# A nanobody against a Streptomyces goshikiensis tetratricopeptide repeat protein

Target, a tetratricopeptide repeat protein from Streptomyces goshikiensis: WAAQAFTELLTDHQRVLGNNHPDTLNSRGNLATWRGKAGDPAGAAQAFTELLTDAVRVLGAEHPLVEAVHRAAAYWREKAERGS

Starting nanobody, numbered sequentially along the chain: EVQLQASGGGLVQAGGSLRLSCAASGSDFIILSMAWYRQSPGKERELVAKSASGRTSYADSVKGRFTISNDAAKNTVDLQMNSLKPEDTAVYYCNADVINLGATRFRIISVWGQGTQVTVSS

Structure prediction before any mutation:
Amino acid sequence: WAAQAFTELLTDHQRVLGNNHPDTLNSRGNLATWRGKAGDPAGAAQAFTELLTDAVRVLGAEHPLVEAVHRAAAYWREKAERGS
Amino acid sequence: EVQLQASGGGLVQAGGSLRLSCAASGSDFIILSMAWYRQSPGKERELVAKSASGRTSYADSVKGRFTISNDAAKNTVDLQMNSLKPEDTAVYYCNADVINLGATRFRIISVWGQGTQVTVSS
């Protein structure tokens, strides 16, 4: 019952977003982008901010994807502040 | 999609100046870097100048003569070319590494503009 409710929430989230498992860096970036495009820029900004921490740890601070994730977080943060 | 349009080429006498402009257009994109390349007949395309993260770099053959800069319009990057030499004759291409946030996938892509001819006569 509690486990079933948790599973249903995860399945609905995955089905609505149409994505692979969120543990991969690229898949998490895709999911965060779609979240922002679906009208949740604050949630997108938060997701990219969390992704940034993992991207730095896994890839190193100099990796081009790390800069991209950093810039994406800033982009969605600005969108959230402008109310769009 | 993100598109780049290069302009400003032409015919100029040696010692003269030209200013190339590269305009980026599209929706919801982030530019990580912009660069100018050139290609002379029979040679490989070579990097001329690059701007990324507030830093600039230049090919040795153009240092002190060419300057890459942002225009007041946020989506353009210019290449000021002074003291032009016949050896600078080439087709000049702008290039950008971008993330298109309007696309379905989050990834860095490289985008190229159409070339603009620069001809320096002696």
């Amino acid at each position: 019952w509690a486990a079933q409710a948790f599973t249903e929430l995860l399945t609905d989230h995955q089905r609505v977003l149409g994505n692979n498992h969120p543990d991969t860096l690229n898949s998490r970036g895709n999911l965060a982008t779609w979240r922002g495009k679906a009208g949740d820029p604050a949630g997108a900004a938060q997701a990219f901010t969390e992704l940034l921490t993992d991207a730095v740890r896994v890839l190193g601070a100099e990796h081009p994807l790390v800069e991209a994730v950093h810039r994406a977080a800033a982009y969605w943060r600005e969108k959230a502040e402008r109310g769009s | 999609e993100v598109q780049l349009q290069a302009s400003g080429g032409g015919l100029v006498q040696a010692g003269g100046s030209l200013r190339l402009s590269c305009a980026a257009s599209g929706s919801d994109f982030i530019i990580l870097s912009m660069a100018w390349y050139r290609q002379s007949p029979g040679k490989e395309r070579e990097l001329v100048a690059k701007s990324a993260s507030g830093r600039t770099s230049y090919a040795d053959s153009v240092k002190g003569r060419f300057t890459i800069s942002n225009d007041a319009a946020k989506n353009t990057v210019d290449l000021q070319m002074n003291s032009l030499k016949p050896e600078d004759t080439a087709v000049y291409y702008c290039n950008a590494d971008v993330i298109n946030l309007g696309a379905t996938r989050f990834r860095i892509i490289s985008v190229w503009g159409q070339g603009t001819q620069v001809t320096v006569s002696s």

All structures and outcomes here were computed rather than measured, and real binding may differ.

## The CDR loops along the target's helices

The first step put tryptophan in place of both Ile30 and Ile99 of the nanobody, and leucine in place of Phe106. Predicted binding was reduced, so the starting sequence remained the working design. Ile30, in CDR1, had rested against the target's Arg71, Ala72 and Tyr75, and Ile99, in CDR3, against Ala68. Phe106, also in CDR3, had nestled among the target's Gly29, Asn30, Phe48, Leu65, Ala68, Val69 and Ala72, with a backbone hydrogen bond to Asn30. The variant could not be placed reliably, so crowding by the tryptophans and loss of the phenyl ring both remained possible causes.

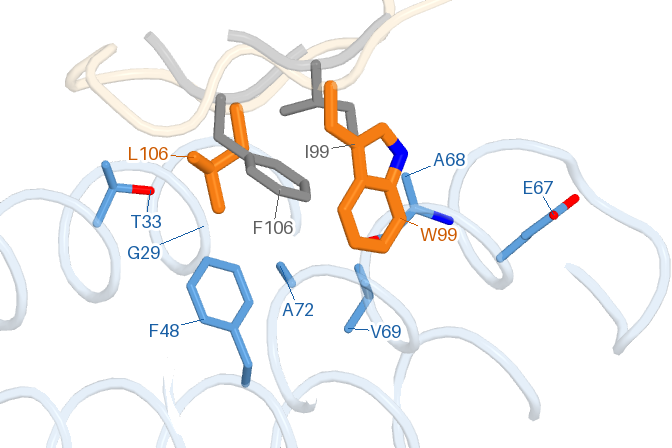
Leucine in place of Phe106 and tryptophan in place of Ile99, overlaid on the earlier pose, with old side chains gray, new ones orange and target residues, including Phe48, Ala68 and Val69, blue. These views use one predicted model apiece and draw its polar contacts as dashes; the discussion ignores those that don't recur across predictions.

Next came glutamate in place of Ile31, isoleucine in place of Val98 and glycine in place of Thr104. This improved predicted binding, and all three were carried forward. Thr104 had leaned on the target's Trp34, whereas glycine hydrogen-bonded to it through the backbone, perhaps because a residue with no side chain could approach more closely. Glu31 kept the backbone hydrogen bond to the target's Arg71, position 98 had no stable contact either way, and the nanobody's Leu32 lost touch with Glu67. No substitution could be credited alone.

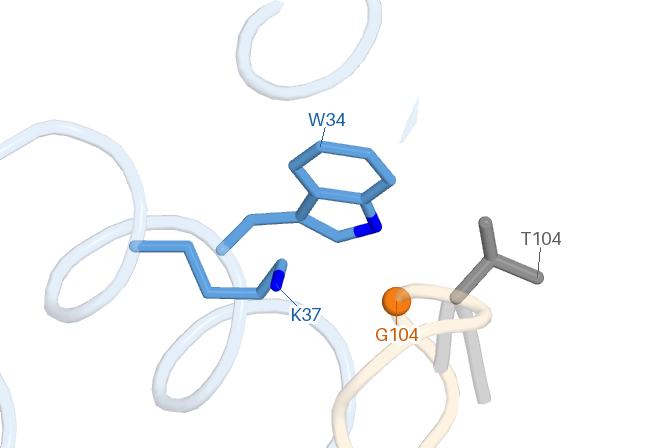
Glycine in place of Thr104, beside the target's Trp34 and Lys37.

With glycine in place of Ser53 and lysine in place of Leu101, predicted binding was greatly reduced. Ser53, in CDR2, had hydrogen-bonded to the target's Glu67, and Leu101 had lain against Tyr75. No dependable pose emerged, but glycine lacked the hydroxyl, and lysine may have brought its charge too near the target's Lys37.

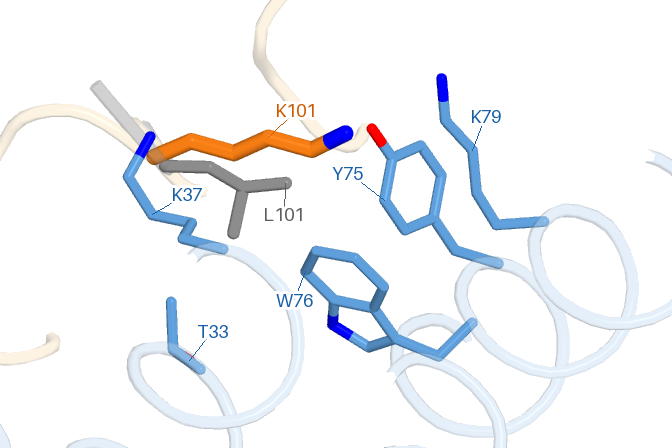
Lysine in place of Leu101, overlaid on the earlier pose near the target's Lys37, Tyr75 and Lys79.

Leucine in place of Asp97, together with threonine in place of Gly104, reduced predicted binding and left the pose uncertain. Asp97 had held no persistent contact, while Gly104 had made the backbone bond to the target's Trp34. The result fitted a preference for glycine there, though losing the aspartate could also have disturbed CDR3.

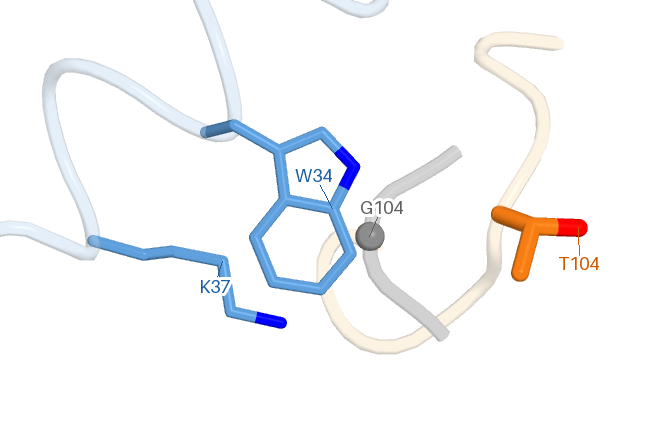
Threonine in place of Gly104, with the target's Trp34 and Lys37.

## The Phe106 pocket and the Arg71–Tyr75 surface

A step combining tyrosine in place of Leu32 with leucine in place of Phe106 sharply reduced predicted binding. Leu32 had packed against the target's Ala68 and Arg71, where a tyrosine ring may have been too bulky. Leucine at 106 was still hydrophobic, but would be expected to fill less of the pocket around the target's Phe48. The new contacts could not be assigned with confidence.

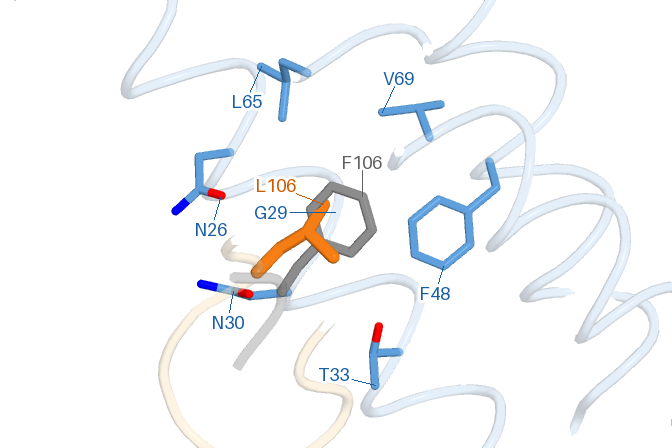
Leucine in place of Phe106, among the target's Gly29, Asn30, Phe48, Leu65 and Val69.

The same positions then received arginine in place of Leu32 and valine in place of Phe106. Predicted binding was greatly reduced, with no convincing pose. Arginine would have set a positive charge beside the target's Arg71, and the short valine probably left much of the pocket empty.

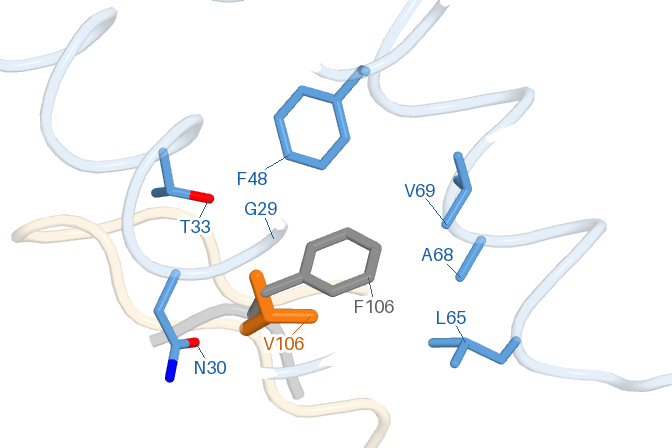
Valine in place of Phe106, overlaid on the earlier pose by the target's Phe48, Leu65, Ala68 and Val69.

Within CDR1, isoleucine in place of Asp28 and methionine in place of Ile30 reduced predicted binding by a wide margin. In the working design Asp28 had only grazed the target's Tyr75, while Ile30 packed against Arg71, Ala72 and Tyr75. Both replacements were hydrophobic, so greasiness alone seemed insufficient. Isoleucine's branched shape or aspartate's charge may have mattered, but the variant's placement was too uncertain to tell.

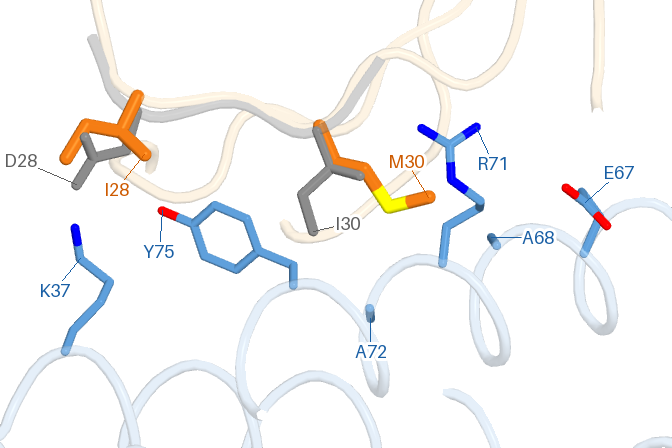
Methionine in place of Ile30 and isoleucine in place of Asp28, overlaid on the earlier pose near the target's Lys37, Arg71, Ala72 and Tyr75.

In CDR3, the next step placed valine in place of Leu101, tyrosine in place of Gly102 and asparagine in place of Phe106. Predicted binding was much reduced, and no reliable complex formed in the model. Valine had less reach toward the target's Tyr75, and tyrosine added bulk where glycine had just brushed Lys37. Asparagine offered a polar amide to a largely nonpolar pocket, a likely penalty.

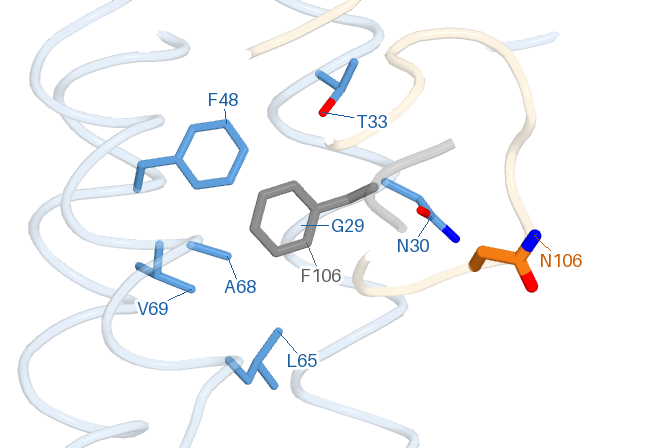
Asparagine in place of Phe106, overlaid on the earlier pose among the target's Asn30, Phe48, Leu65 and Val69.

Lysine in place of Ile30 and tyrosine in place of Glu31 brought a large reduction in predicted binding, again without a trustworthy pose. Lysine exchanged compact nonpolar packing for a flexible cation near the target's Arg71. Glu31 had bonded to that arginine through its backbone, which tyrosine could in principle also do, although the complementary charge was gone.

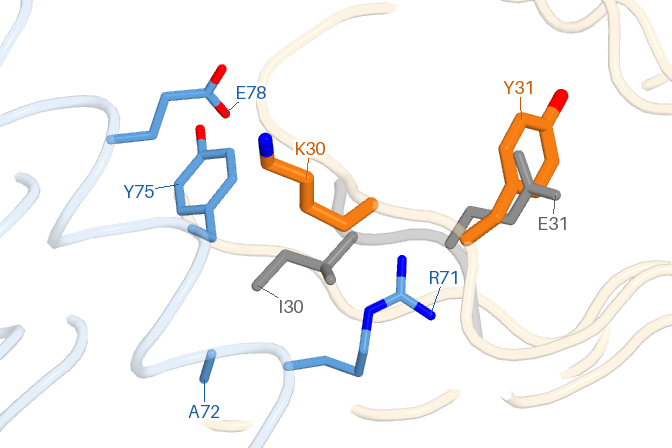
Lysine in place of Ile30 and tyrosine in place of Glu31, overlaid on the earlier pose by the target's Arg71, Tyr75 and Glu78.

When tyrosine in place of Gly102 was paired with glycine in place of Phe106, predicted binding was heavily reduced. The variant had no well-defined position on the target. Glycine left nothing to fill the pocket, and a ring added near the target's Lys37 apparently did not compensate.

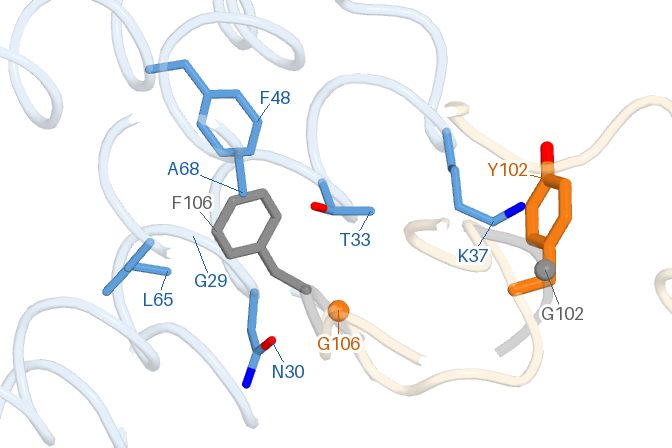
Glycine in place of Phe106 and tyrosine in place of Gly102, overlaid on the earlier pose with the target's Asn30, Lys37, Phe48 and Leu65.

Another step spanned all three loops, with proline in place of Ile30, asparagine in place of Ser53 and tryptophan in place of Gly102. It greatly reduced predicted binding. Proline may have bent CDR1 away from the target's Tyr75, asparagine may have missed serine's hydrogen bond to Glu67, and tryptophan may have crowded the CDR3 turn. Without a credible pose, these explanations could not be separated.

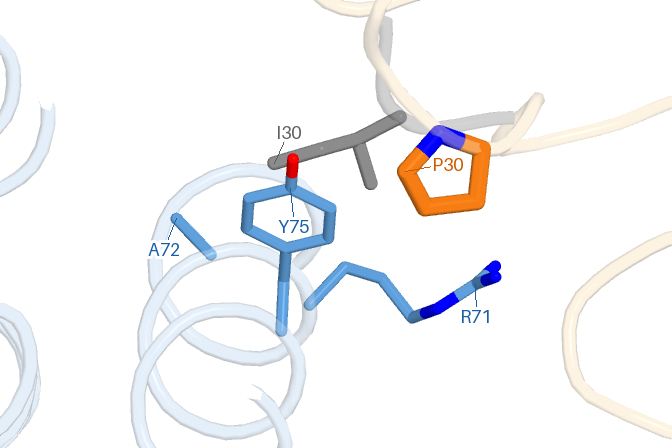
Proline in place of Ile30, overlaid on the earlier pose against the target's Arg71, Ala72 and Tyr75.

## The CDR3 turn and the flanking contacts

Arginine in place of Gly104 and leucine in place of Phe106 reduced predicted binding. The new arrangement was unresolved, but a long side chain now stood where glycine had approached the target's Trp34. Every variant lacking Phe106 had lost ground, which suggested that the ring mattered, although it was never changed alone.

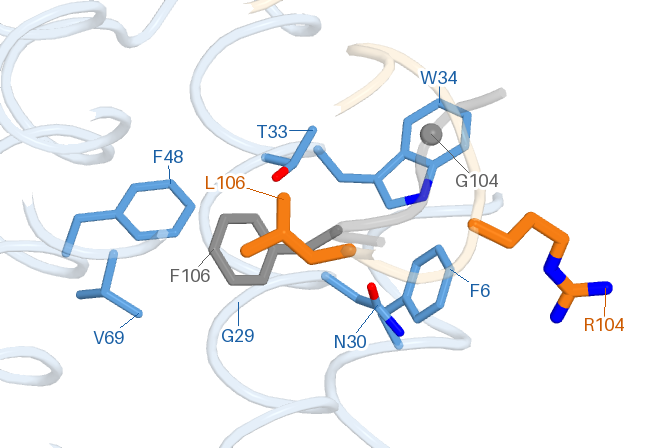
Leucine in place of Phe106 and arginine in place of Gly104, overlaid on the earlier pose near the target's Phe6, Trp34 and Phe48.

With proline in place of Asn100 and lysine in place of Arg105, predicted binding improved, and this became the working design. Position 100 made no lasting contact before or after, and position 105 merely traded a glancing touch on the target's Asn30 for one on Asn26. The whole pose shifted, however. The nanobody's Asp28 gained a salt bridge to the target's Lys37, Ser33 a hydrogen bond to Arg71, and Ile30 packing against Trp76. Ile30 left Arg71 and Ala72, and Glu31 lost its backbone bond to Arg71. Proline may have reshaped CDR3 to favor this seating, though its effect was not isolated.

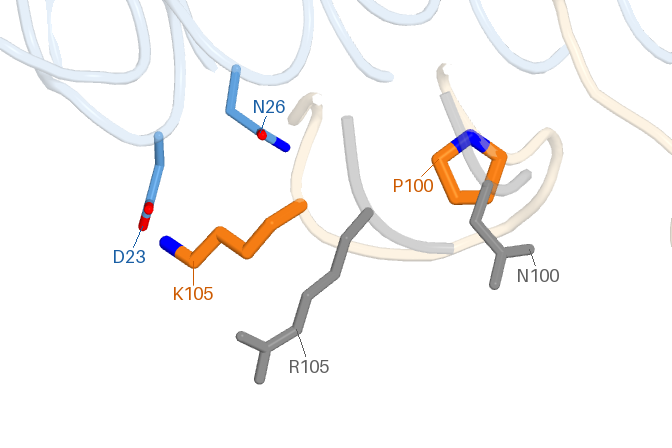
Lysine in place of Arg105 and proline in place of Asn100, with the old binder overlaid on the new pose and the target's Asp23 and Asn26 drawn.

Proline in place of Leu101 and lysine in place of Ile109 followed. Predicted binding was improved, and both were kept. In the shifted pose Leu101 had packed against the target's Lys37, which proline only skimmed, and position 109 had no steady partner as either residue. The gains lay elsewhere, in backbone hydrogen bonds from the nanobody's Asp28 to the target's Lys37 and from Ala103 to Asn30. Consecutive prolines might have steadied the loop, but the substituted residues' own contacts did not explain the result.

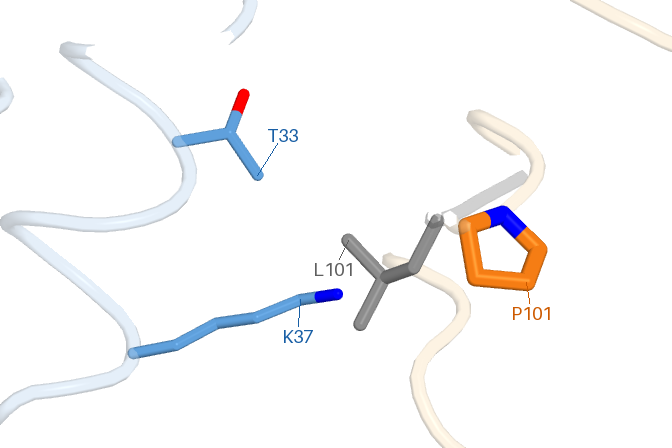
Proline in place of Leu101, next to the target's Thr33 and Lys37.

Phenylalanine in place of Leu32, arginine in place of Lys105 and leucine in place of Ile108 looked chemically mild, yet predicted binding was greatly reduced. Leu32 had been lying against the target's Arg71 and Tyr75, Ile108 against Glu67, Ala68 and Arg71, and Lys105 had scarcely reached Asn26. The variant's pose was unreliable. A close fit around Arg71 may have been sensitive to side-chain shape, though restoring Arg105 could also have contributed.

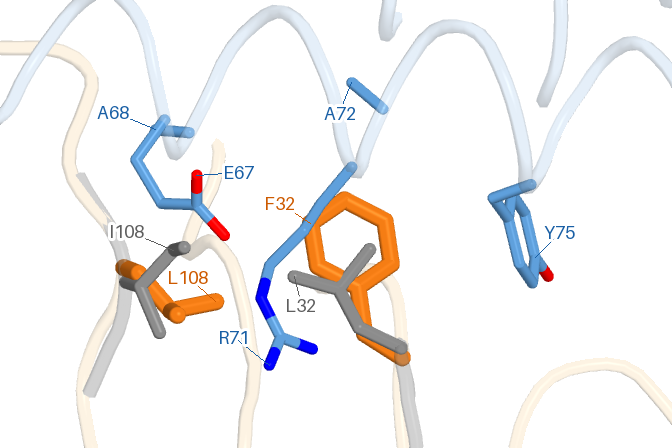
Phenylalanine in place of Leu32 and leucine in place of Ile108, by the target's Glu67, Ala68, Arg71 and Tyr75.

Isoleucine in place of Ser53, with serine in place of Gly104, reduced predicted binding, so the working design stood. Position 53, now against the target's Ala74, kept that packing. Gly104 had formed backbone hydrogen bonds to the target's Asn26 and Asn30, but serine only brushed them, and the nanobody's Ile30 lost contact with Thr33. Even a small side chain at 104 seemed to hinder the backbone's approach, though isoleucine may have shared the responsibility.

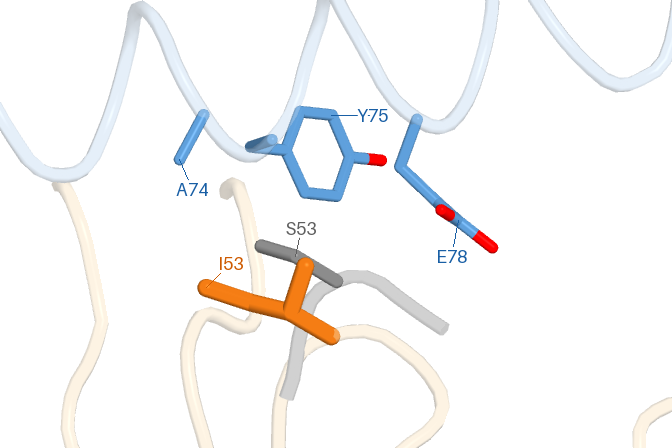
Isoleucine in place of Ser53, beside the target's Ala74, Tyr75 and Glu78.

## The interface as a whole

The best design carried Glu31, Ile98, Pro100, Pro101, Gly104, Lys105 and Lys109. Its predicted binding was greatly improved over the start, and its interface was modelled with moderate confidence.

Final nanobody: EVQLQASGGGLVQAGGSLRLSCAASGSDFIELSMAWYRQSPGKERELVAKSASGRTSYADSVKGRFTISNDAAKNTVDLQMNSLKPEDTAVYYCNADIIPPGAGKFRIKSVWGQGTQVTVSS

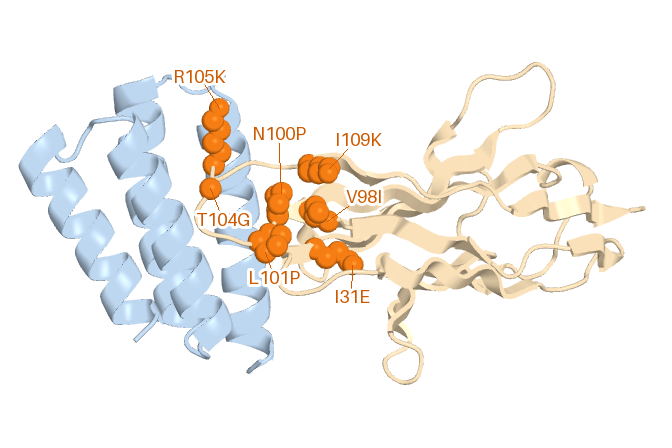
The final complex, with the target pale blue, the binder pale orange and side chains that differ from the start as orange spheres.

Because substitutions always came in groups, the preferences at individual positions were inferences. The predictions favored phenylalanine at nanobody position 106, seated among the target's Gly29, Phe48, Leu65, Ala68 and Val69. They favored glycine at 104, with the backbones of Ala103, Gly104 and Phe106 bonding to the target's Asn26 and Asn30, and prolines earlier in that loop.

Branched aliphatic side chains suited the neighboring surface: the nanobody's Ile30 against the target's Thr33, Lys37, Tyr75 and Trp76, Leu32 against Arg71 and Tyr75, and Ile108 against Glu67, Ala68 and Arg71. Polar partners completed the modelled interface. Asp97 formed a salt bridge and Ser33 a hydrogen bond with the target's Arg71, Asp28 made a backbone bond to Lys37, and the small Ser53 rested on Ala74. The nanobody's Lys50 remained close to the like-charged Arg71, an untested possible liability.

The predictions argued against smaller or polar residues at 106, side chains at 104, large rings at 30, 32 or 102, and added positive charge facing the target's Arg71 or Lys37.